# Designing a minibinder against a DUF4240 protein

The starting design is a 63-residue minibinder that lays its loops and strands against a DUF4240 domain-containing protein from Actinomycetes.

Target: MNKEEFWELIAAARSQASDPHEGESVARETTSLLAARPAEEIVAARQVLWDLMAHSYTKPLWAAAYLINGGCSDDGFDYFRGWLIAQGREVFERVVADPDALADLPVVQASAADGRDLEGEDLLTIAWDAHTMATGEELPADAFTIRYPELDPAWDFNFDDHAEMTRRLPRLAALYP

Starting design: MQYRGRRVLSRDELLSEYRYAGVYEDDDGQLYEIWYYPRIGQHYLFRQNPNGSYTLYRRYEPQ

Predicted complex (target, then binder):
């Protein structure tokens, strides 16, 4: 499974999900669809997922997750990016390029009003879960590579500094005063 | 300050989802337990709290 096929899988899962804005709803459908694929494609999907995780590992996006979720640890940022991948290719690419554009998303506006977190941990587990379902065996632990690229030092400021967050992410910060 | 919202698990939750992978000592002599999370494929550093629960601190990158 290549990256284009992975995004087609996400799009198909989103079309079947009870709530396509909810990371766990999309993850459940993605796991089900992926479990019907050959085992070698399931294993390859895990690497595609972690390539997208590496691509979205940026300080500006982490600052956005910090505003939305009221704090964001290492694992919390992984779960936030799981949610972002579940939103589909167009949203993912737009938001990675410009995290302040999250303020335009109706689901983000609603979660700001409700005080809900945006997370999708089960999107990170789709290949492991699907491999177990398809084969009865665990996905091999050494069949993929996880990378965390270097972060931009120009964004190395205290995310509790709301004035700086407003300067860096003005539209998003306006939703989370 | 970006540590707000750290995951806290009971020992039973930790044992059900994670696999113990050893001990890590940082440059200051602080000890952490290394636990592997197979569903994601990541190692994490935990410390036990006074009440017996465990707090996840950060990712662990094997040497």
């Amino acid at each position: 499974m290549n990256k284009e096929e992975f995004w087609e899988l996400i799009a198909a899962a989103r079309s079947q999900a009870s709530d396509p804005h909810e990371g766990e709803s999309v993850a459940r459908e993605t796991t089900s669809l992926l479990a019907a694929r050959p085992a070698e494609e399931i294993v390859a999907a895990r690497q595609v997922l972690w390539d997208l995780m590496a691509h979205s590992y940026t300080k500006p996006l982490w600052a956005a997750a910090y505003l939305i979720n009221g704090g964001c640890s290492d694992d919390g940022f992984d779960y936030f990016r799981g949610w972002l991948i579940a939103q589909g290719r167009e949203v993912f690419e737009r938001v990675v390029a410009d995290p302040d554009a999250l303020a335009d998303l109706p689901v983000v506006q609603a979660s700001a009003a409700d005080g809900r977190d945006l997370e999708g941990e089960d999107l990170l587990t789709i290949a492991w879960d699907a491999h177990t379902m398809a084969t009865g065996e665990e996905l091999p632990a050494d069949a993929f590579t996880i990378r965390y690229p270097e972060l931009d030092p120009a964004w190395d400021f205290n995310f509790d500094d709301h004035a700086e967050m407003t300067r860096r992410l003005p539209r998003l910060a306006a939703l989370y005063p | 300050m970006q540590y707000r919202g750290r995951r806290v698990l009971s020992r039973d939750e930790l044992l059900s989802e994670y696999r113990y992978a050893g001990v890590y000592e940082d440059d200051d002599g602080q000890l952490y337990e290394i636990w592997y999370y197979p569903r994601i494929g990541q190692h994490y550093l935990f410390r036990q709290n006074p009440n017996g629960s465990y707090t996840l601190y950060r990712r662990y990158e094997p040497q």

The binder's Pro38–Ile40 loop and Gln42 rest on a surface that includes the target's Trp50, Leu124 and Trp128. Binder Tyr44, Leu56 and Arg59 meet target Asp74 and Asp75, while several other arginines pair with acidic target residues.

All structures and binding effects here are computed, so however plausible, they remain unmeasured predictions. Each step is compared with the baseline, the best design up to that point.

## 1. R39Q

Binder Arg39 forms salt bridges with target Asp122 and Asp129 and a hydrogen bond with Thr125. What happens without its charge?

Prediction: The substitution is harmless. Glutamine gives up those bonds but still packs against target Thr125 and Trp128 and keeps a backbone hydrogen bond to Arg46, which may matter more.

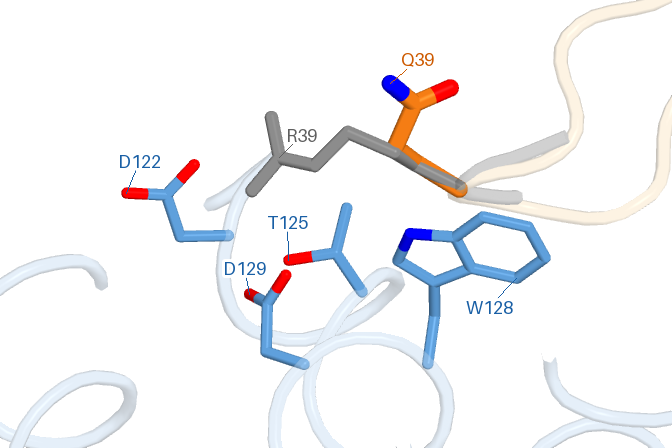
R39Q beside target Asp122, Thr125, Trp128 and Asp129, with the old side chain gray, the new one orange and target residues blue. Throughout, dashed lines are the polar contacts of just the one model drawn; the description keeps to bonds found in a majority of the models.

## 2. Q2I/R4S

Binder Gln2 has no lasting contact, whereas Arg4 bonds to target Tyr66 and Asp160. How do isoleucine and serine fare?

Prediction: The modelled interaction hardly changes. Ile2 stays free and Ser4 settles against target Gly71, suggesting that the arginine's bonds are dispensable.

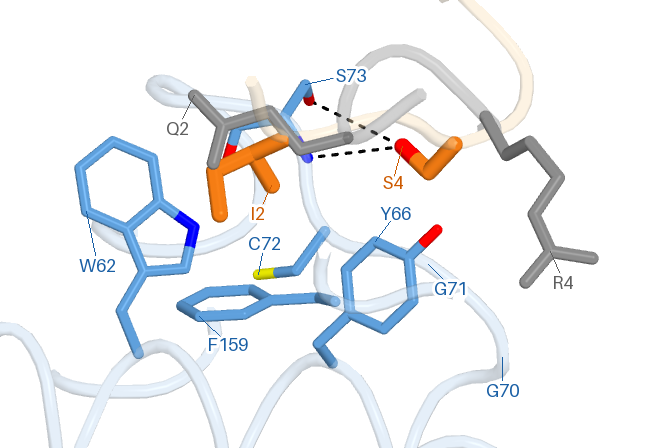
Q2I/R4S with target Tyr66, Gly70, Gly71 and Cys72.

## 3. Q48E

Binder Gln48, on the third strand, makes no stable contact with the target. Does a negative charge there matter?

Prediction: It makes no appreciable difference. Glu48 also stays clear, probably too far from the target's acidic groups to be repelled.

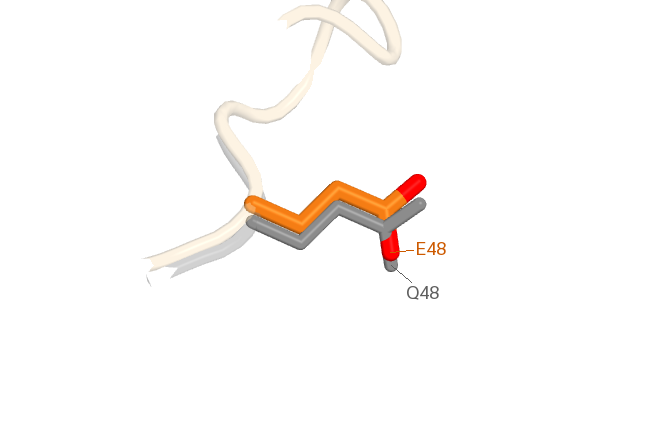
Q48E, with no target residue near enough to draw.

## 4. R4K

Can lysine stand in for binder Arg4, which bonds to target Tyr66 and Asp160?

Prediction: The exchange is harmless. Lys4 lies against target Gly71 and pairs with Asp117 instead, apparently an even trade.

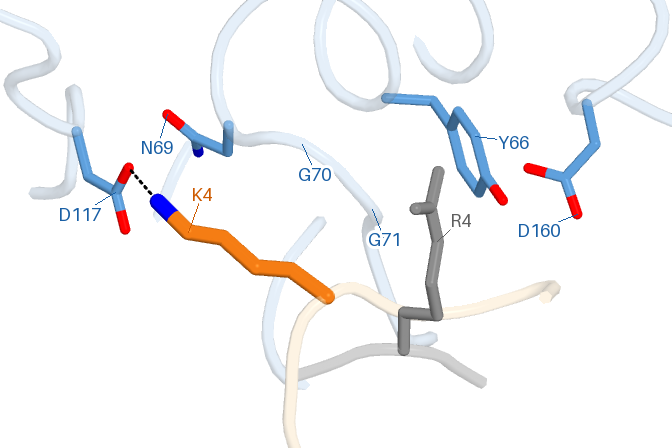
R4K with target Tyr66, Gly71, Asp117 and Asp160.

## 5. M1S/Q2M

Binder Met1 only grazes target Tyr66 and Asp160, and Gln2 has no regular partner. What does altering both do?

Prediction: The design stays level with the baseline. Ser1 brushes target Gly70 and Met2 finds no partner, so this end of the chain seems to contribute little.

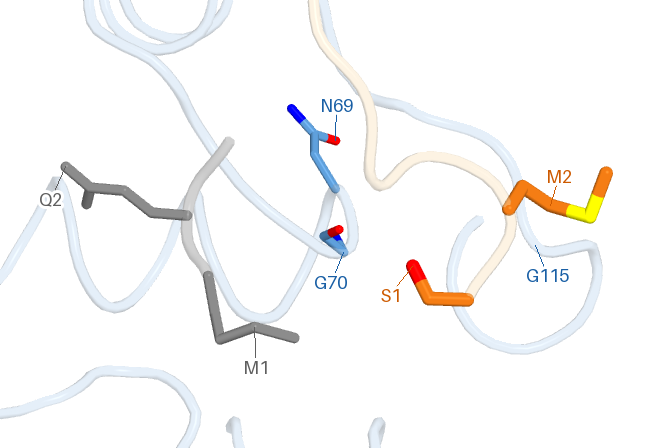
M1S/Q2M near target Asn69, Gly70 and Gly115, with the old binder overlaid on the new pose.

## 6. Q2N

What if the unengaged binder Gln2 is shortened to asparagine?

Prediction: The effect is neutral. Asn2 makes a backbone hydrogen bond to target Tyr66, but binder Tyr37 and Arg39 lose bonds elsewhere, perhaps offsetting it.

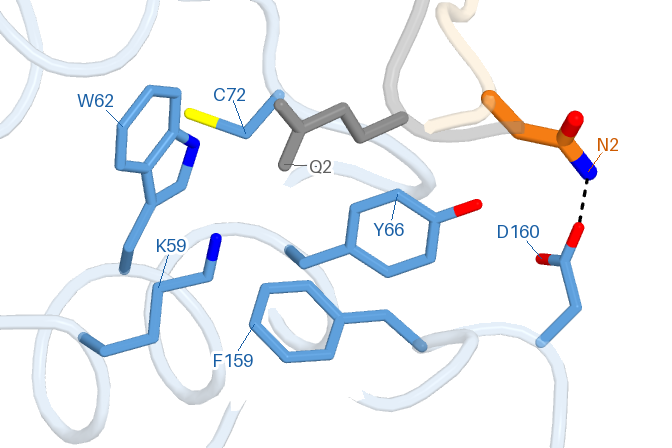
Q2N with target Trp62, Tyr66 and Asp160.

## 7. R4L

Leucine cannot reproduce binder Arg4's polar bonds to target Tyr66 and Asp160. How does the design respond?

Prediction: This too is harmless, although Leu4 only skims target Gly70. With serine, lysine and leucine all tolerated, position 4 looks permissive in the starting design.

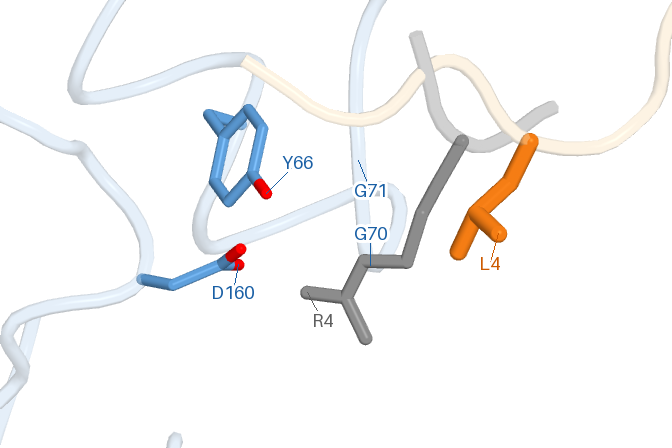
R4L with target Tyr66, Gly70, Gly71 and Asp160.

## 8. Y37W

Binder Tyr37 hydrogen-bonds to target Glu121. What does a larger aromatic ring do?

Prediction: The modelled interaction holds steady. Trp37 packs against target Tyr79 and Glu121, which plausibly compensates for the missing hydrogen bond.

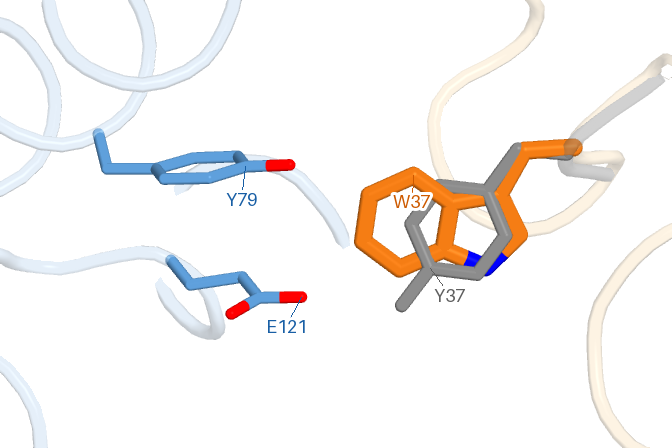
Y37W with target Tyr79 and Glu121.

## 9. L56I

Binder Leu56, on the fourth strand, rests against target Asp75. Does moving the side chain's branch point matter?

Prediction: The modelled interaction gets stronger, and L56I enters the baseline. Ile56 still touches target Asp75, so its own contact does not explain the gain. Binder Arg7 trades target Glu121 for Asp75, while binder Arg4 and Gly5 gain hydrogen bonds to target Gly70 and Ser73, respectively. Isoleucine suits strands and may subtly change how the binder sits.

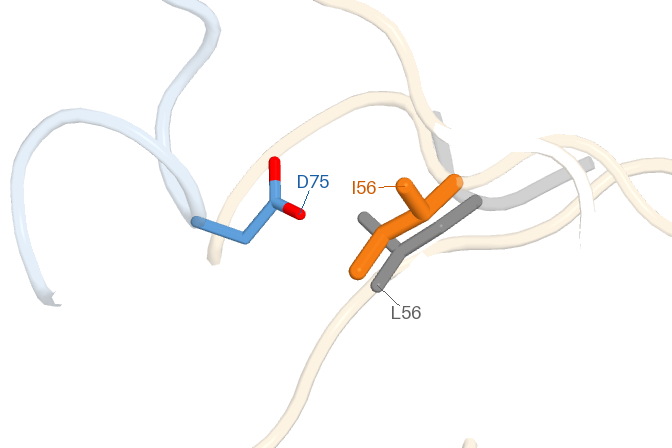
L56I beside target Asp75.

## 10. Y44F

In the new baseline, binder Tyr44 packs against target Asp75 and hydrogen-bonds to Asp78. What follows from removing its hydroxyl?

Prediction: The substitution is very harmful. Phe44 keeps the packing but cannot bond to target Asp78, and binder Gly5 loses its bond to target Ser73. The hydroxyl is probably an important anchor in this acidic patch.

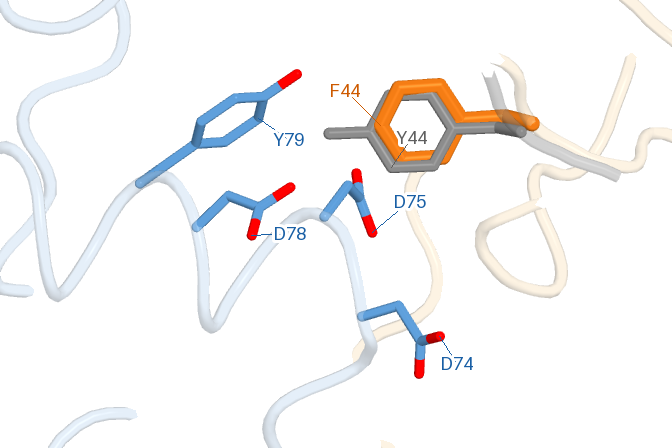
Y44F with target Asp74, Asp75, Asp78 and Tyr79.

## 11. Y36R/Y44L

Binder Tyr36 lightly touches target Ala141 and Phe144, and Tyr44 engages Asp75 and Asp78. How do arginine and leucine compare?

Prediction: The modelled interaction becomes much weaker. Arg36 only grazes target Ala141, and Leu44 holds no contact. Losing Tyr44 is the likelier cause given step 10, though the two effects cannot be separated.

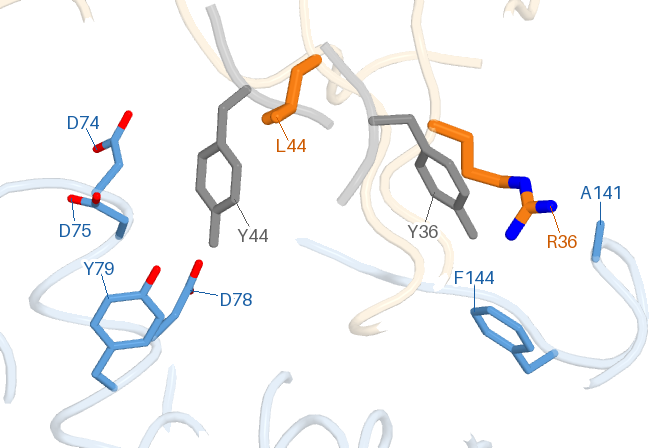
Y36R/Y44L with target Asp75, Asp78, Ala141 and Phe144.

## 12. G5K

Binder Gly5 makes a backbone hydrogen bond to target Ser73. What does a long, charged side chain do here?

Prediction: It is harmful. Lys5 keeps that bond and adds contacts with target Asn69, Gly70 and Asp117, but binder Arg4 lets go of target Gly70, and Arg7 of Asp75 and Glu119. The loop may need glycine's flexibility to position its neighbours.

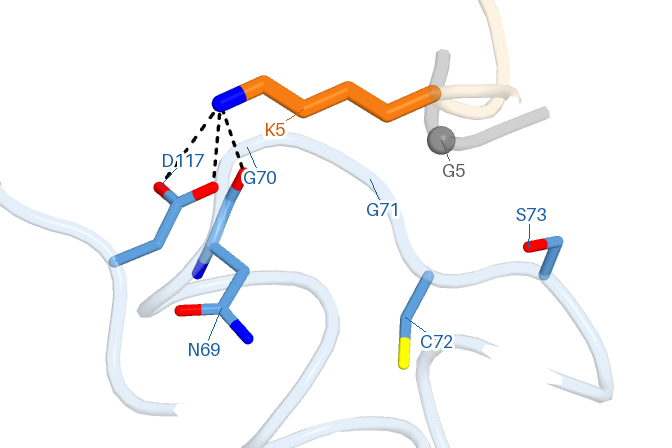
G5K with target Asn69, Gly70, Ser73 and Asp117.

## 13. R4K/Y37L

Binder Arg4 now bonds to the backbone of target Gly70, while Tyr37 touches and hydrogen-bonds to Glu121. Can lysine and leucine fill these roles?

Prediction: The modelled interaction gets weaker. Lys4 only brushes target Gly70 and Gly71, Leu37 has no lasting partner, and binder Arg7 again leaves target Asp75 and Glu119. R4K and Y37W were each tolerated earlier, which points to the lost ring, but that was on a different baseline.

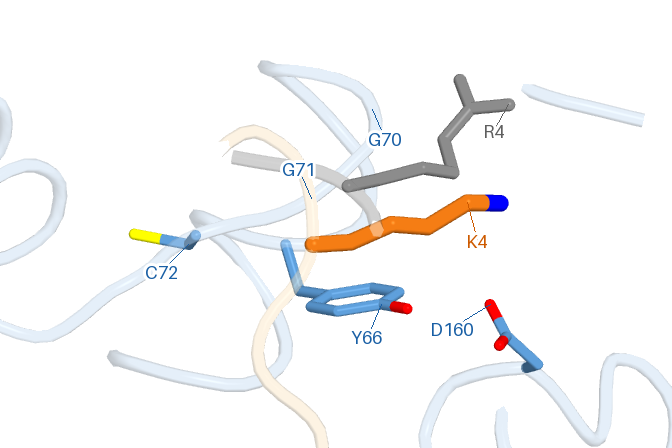
R4K with target Tyr66, Gly70, Gly71 and Asp160.

## 14. Y44K/R59Y

Binder Tyr44 engages target Asp75 and Asp78, and binder Arg59 contacts target Tyr57, Asp74 and Tyr148. What if the aromatic and positive groups trade places?

Prediction: The pair is severely harmful. Lys44 forms salt bridges with target Asp75 and Asp78, but Tyr59 retains only a slight touch on target Tyr148. Either substitution could be responsible; the new charge pairing does not make up for what is lost.

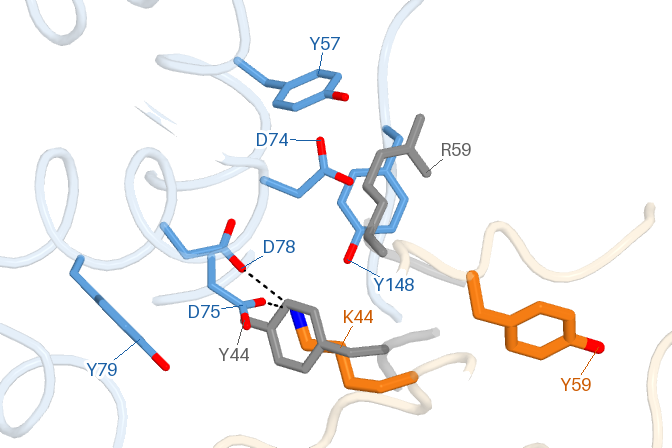
Y44K/R59Y with target Tyr57, Asp74, Asp75, Asp78 and Tyr148.

## 15. I56M/Y57F

Binder Ile56 rests on target Asp75, and binder Tyr57 grazes target Asp74. How do methionine and phenylalanine perform?

Prediction: Together they weaken the modelled interaction. Met56 still meets target Asp75, while Phe57 loses touch. Binder Gly5 and Arg7 give up bonds gained in step 9, consistent with a role for isoleucine's shape, although Y57F may contribute.

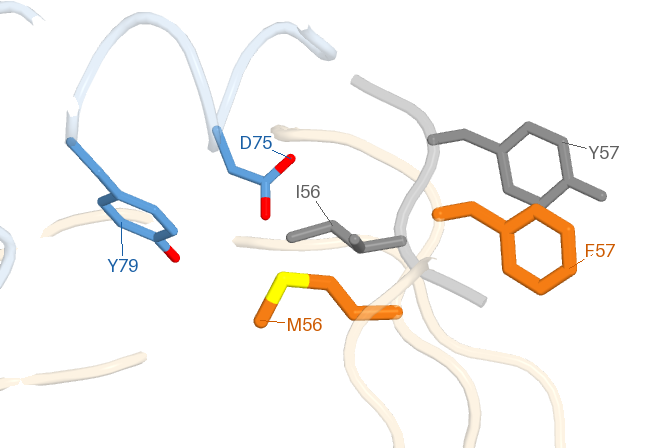
I56M/Y57F with target Asp75 and Tyr79.

## 16. E17R/R58L

Binder Glu17, in the helix, has no steady partner, while Arg58 lies against target Asp74. What comes of reversing one charge and removing the other?

Prediction: The combination is helpful, and both substitutions join L56I in the baseline. Arg17 forms a salt bridge with target Glu121, and Leu58 only skims Asp74. Replacing a negative charge near an acidic surface is a plausible reason, but neither substitution is tested alone.

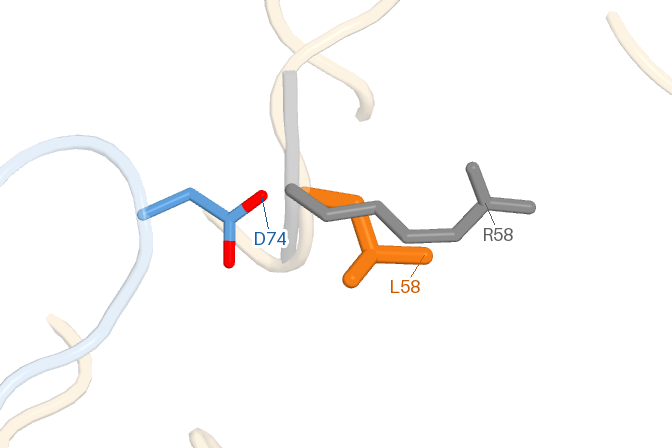
R58L beside target Asp74.

## 17. R39K

Binder Arg39 currently packs against target Thr125 and Trp128 and bonds to Arg46, Thr125 and Asp129. How does lysine compare?

Prediction: The substitution is harmless and the baseline stands. Lys39 keeps everything except the hydrogen bond to target Thr125. As with glutamine, packing and the backbone bond seem sufficient.

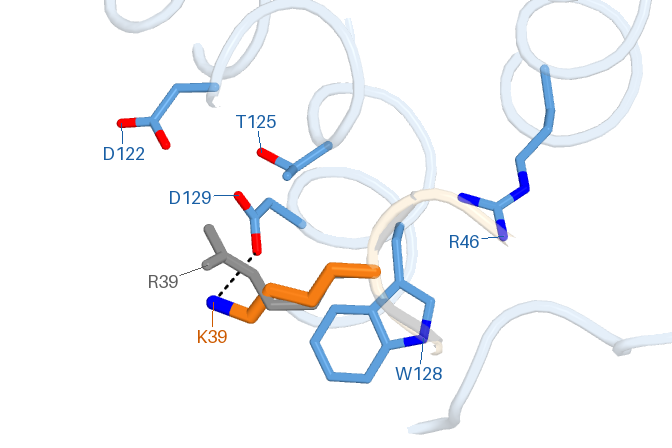
R39K with target Arg46, Thr125, Trp128 and Asp129.

## 18. G5K/R17A

Binder Gly5 now sits lightly against target Gly71 and Ser73, and Arg17 pairs with Glu121. What happens with lysine and alanine in their places?

Prediction: The modelled interaction weakens. Lys5 bonds to target Asn69 and Asp117, Ala17 has no partner, and binder Arg7 shifts from target Asp75 to Glu121. Since G5K was harmful alone, this does not establish the value of Arg17.

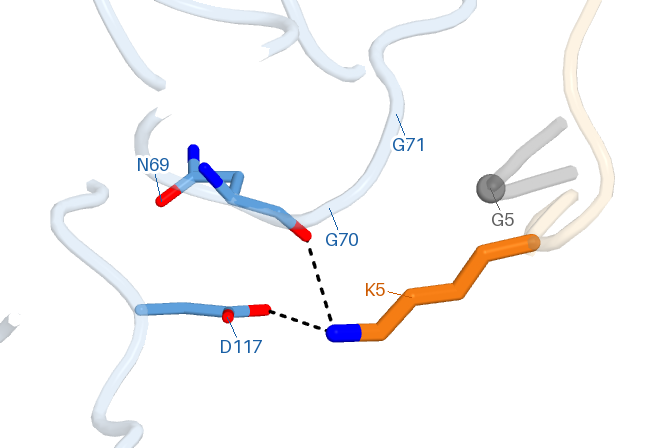
G5K with target Asn69, Gly70, Gly71 and Asp117.

## What the target wants from a binder

The best design is that of step 16, carrying E17R/L56I/R58L. It is predicted to bind far better than the starting design, and its interface is modelled with confidence.

Final design: MQYRGRRVLSRDELLSRYRYAGVYEDDDGQLYEIWYYPRIGQHYLFRQNPNGSYTIYLRYEPQ

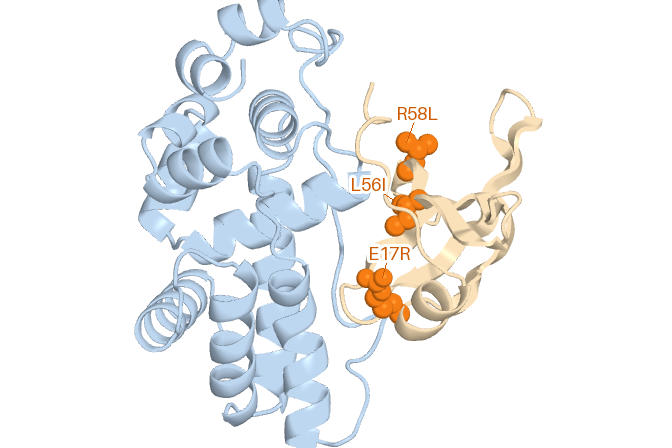
The final complex, with the target pale blue, the binder pale orange and side chains that differ from the start as orange spheres.

The predictions favor careful fit around the target's Asp74, Asp75 and Asp78. The clearest preferences are tyrosine at binder position 44, with both ring and hydroxyl, and isoleucine at 56. Arg59 appears worth keeping beside target Asp74 and Tyr148, though it is never changed alone. Binder Ile40 and Gln42 supply packing against target Leu124 and Trp50, but go untested.

Nearby, the models favor glycine at binder position 5, an aromatic ring at 37, and Arg17 together with Leu58. Binder Arg7's salt bridge to target Asp75 appears with the first improvement and disappears in several weaker designs. Position 39 accepts arginine, lysine or glutamine, all of which pack against target Trp128, and positions 1, 2, 4 and 48 tolerate the changes tried on the starting design.

The predictions argue against removing Tyr44's hydroxyl or placing lysine at position 5. Even on this acidic target, a new salt bridge is no guarantee of stronger modelled binding when neighbouring contacts give way.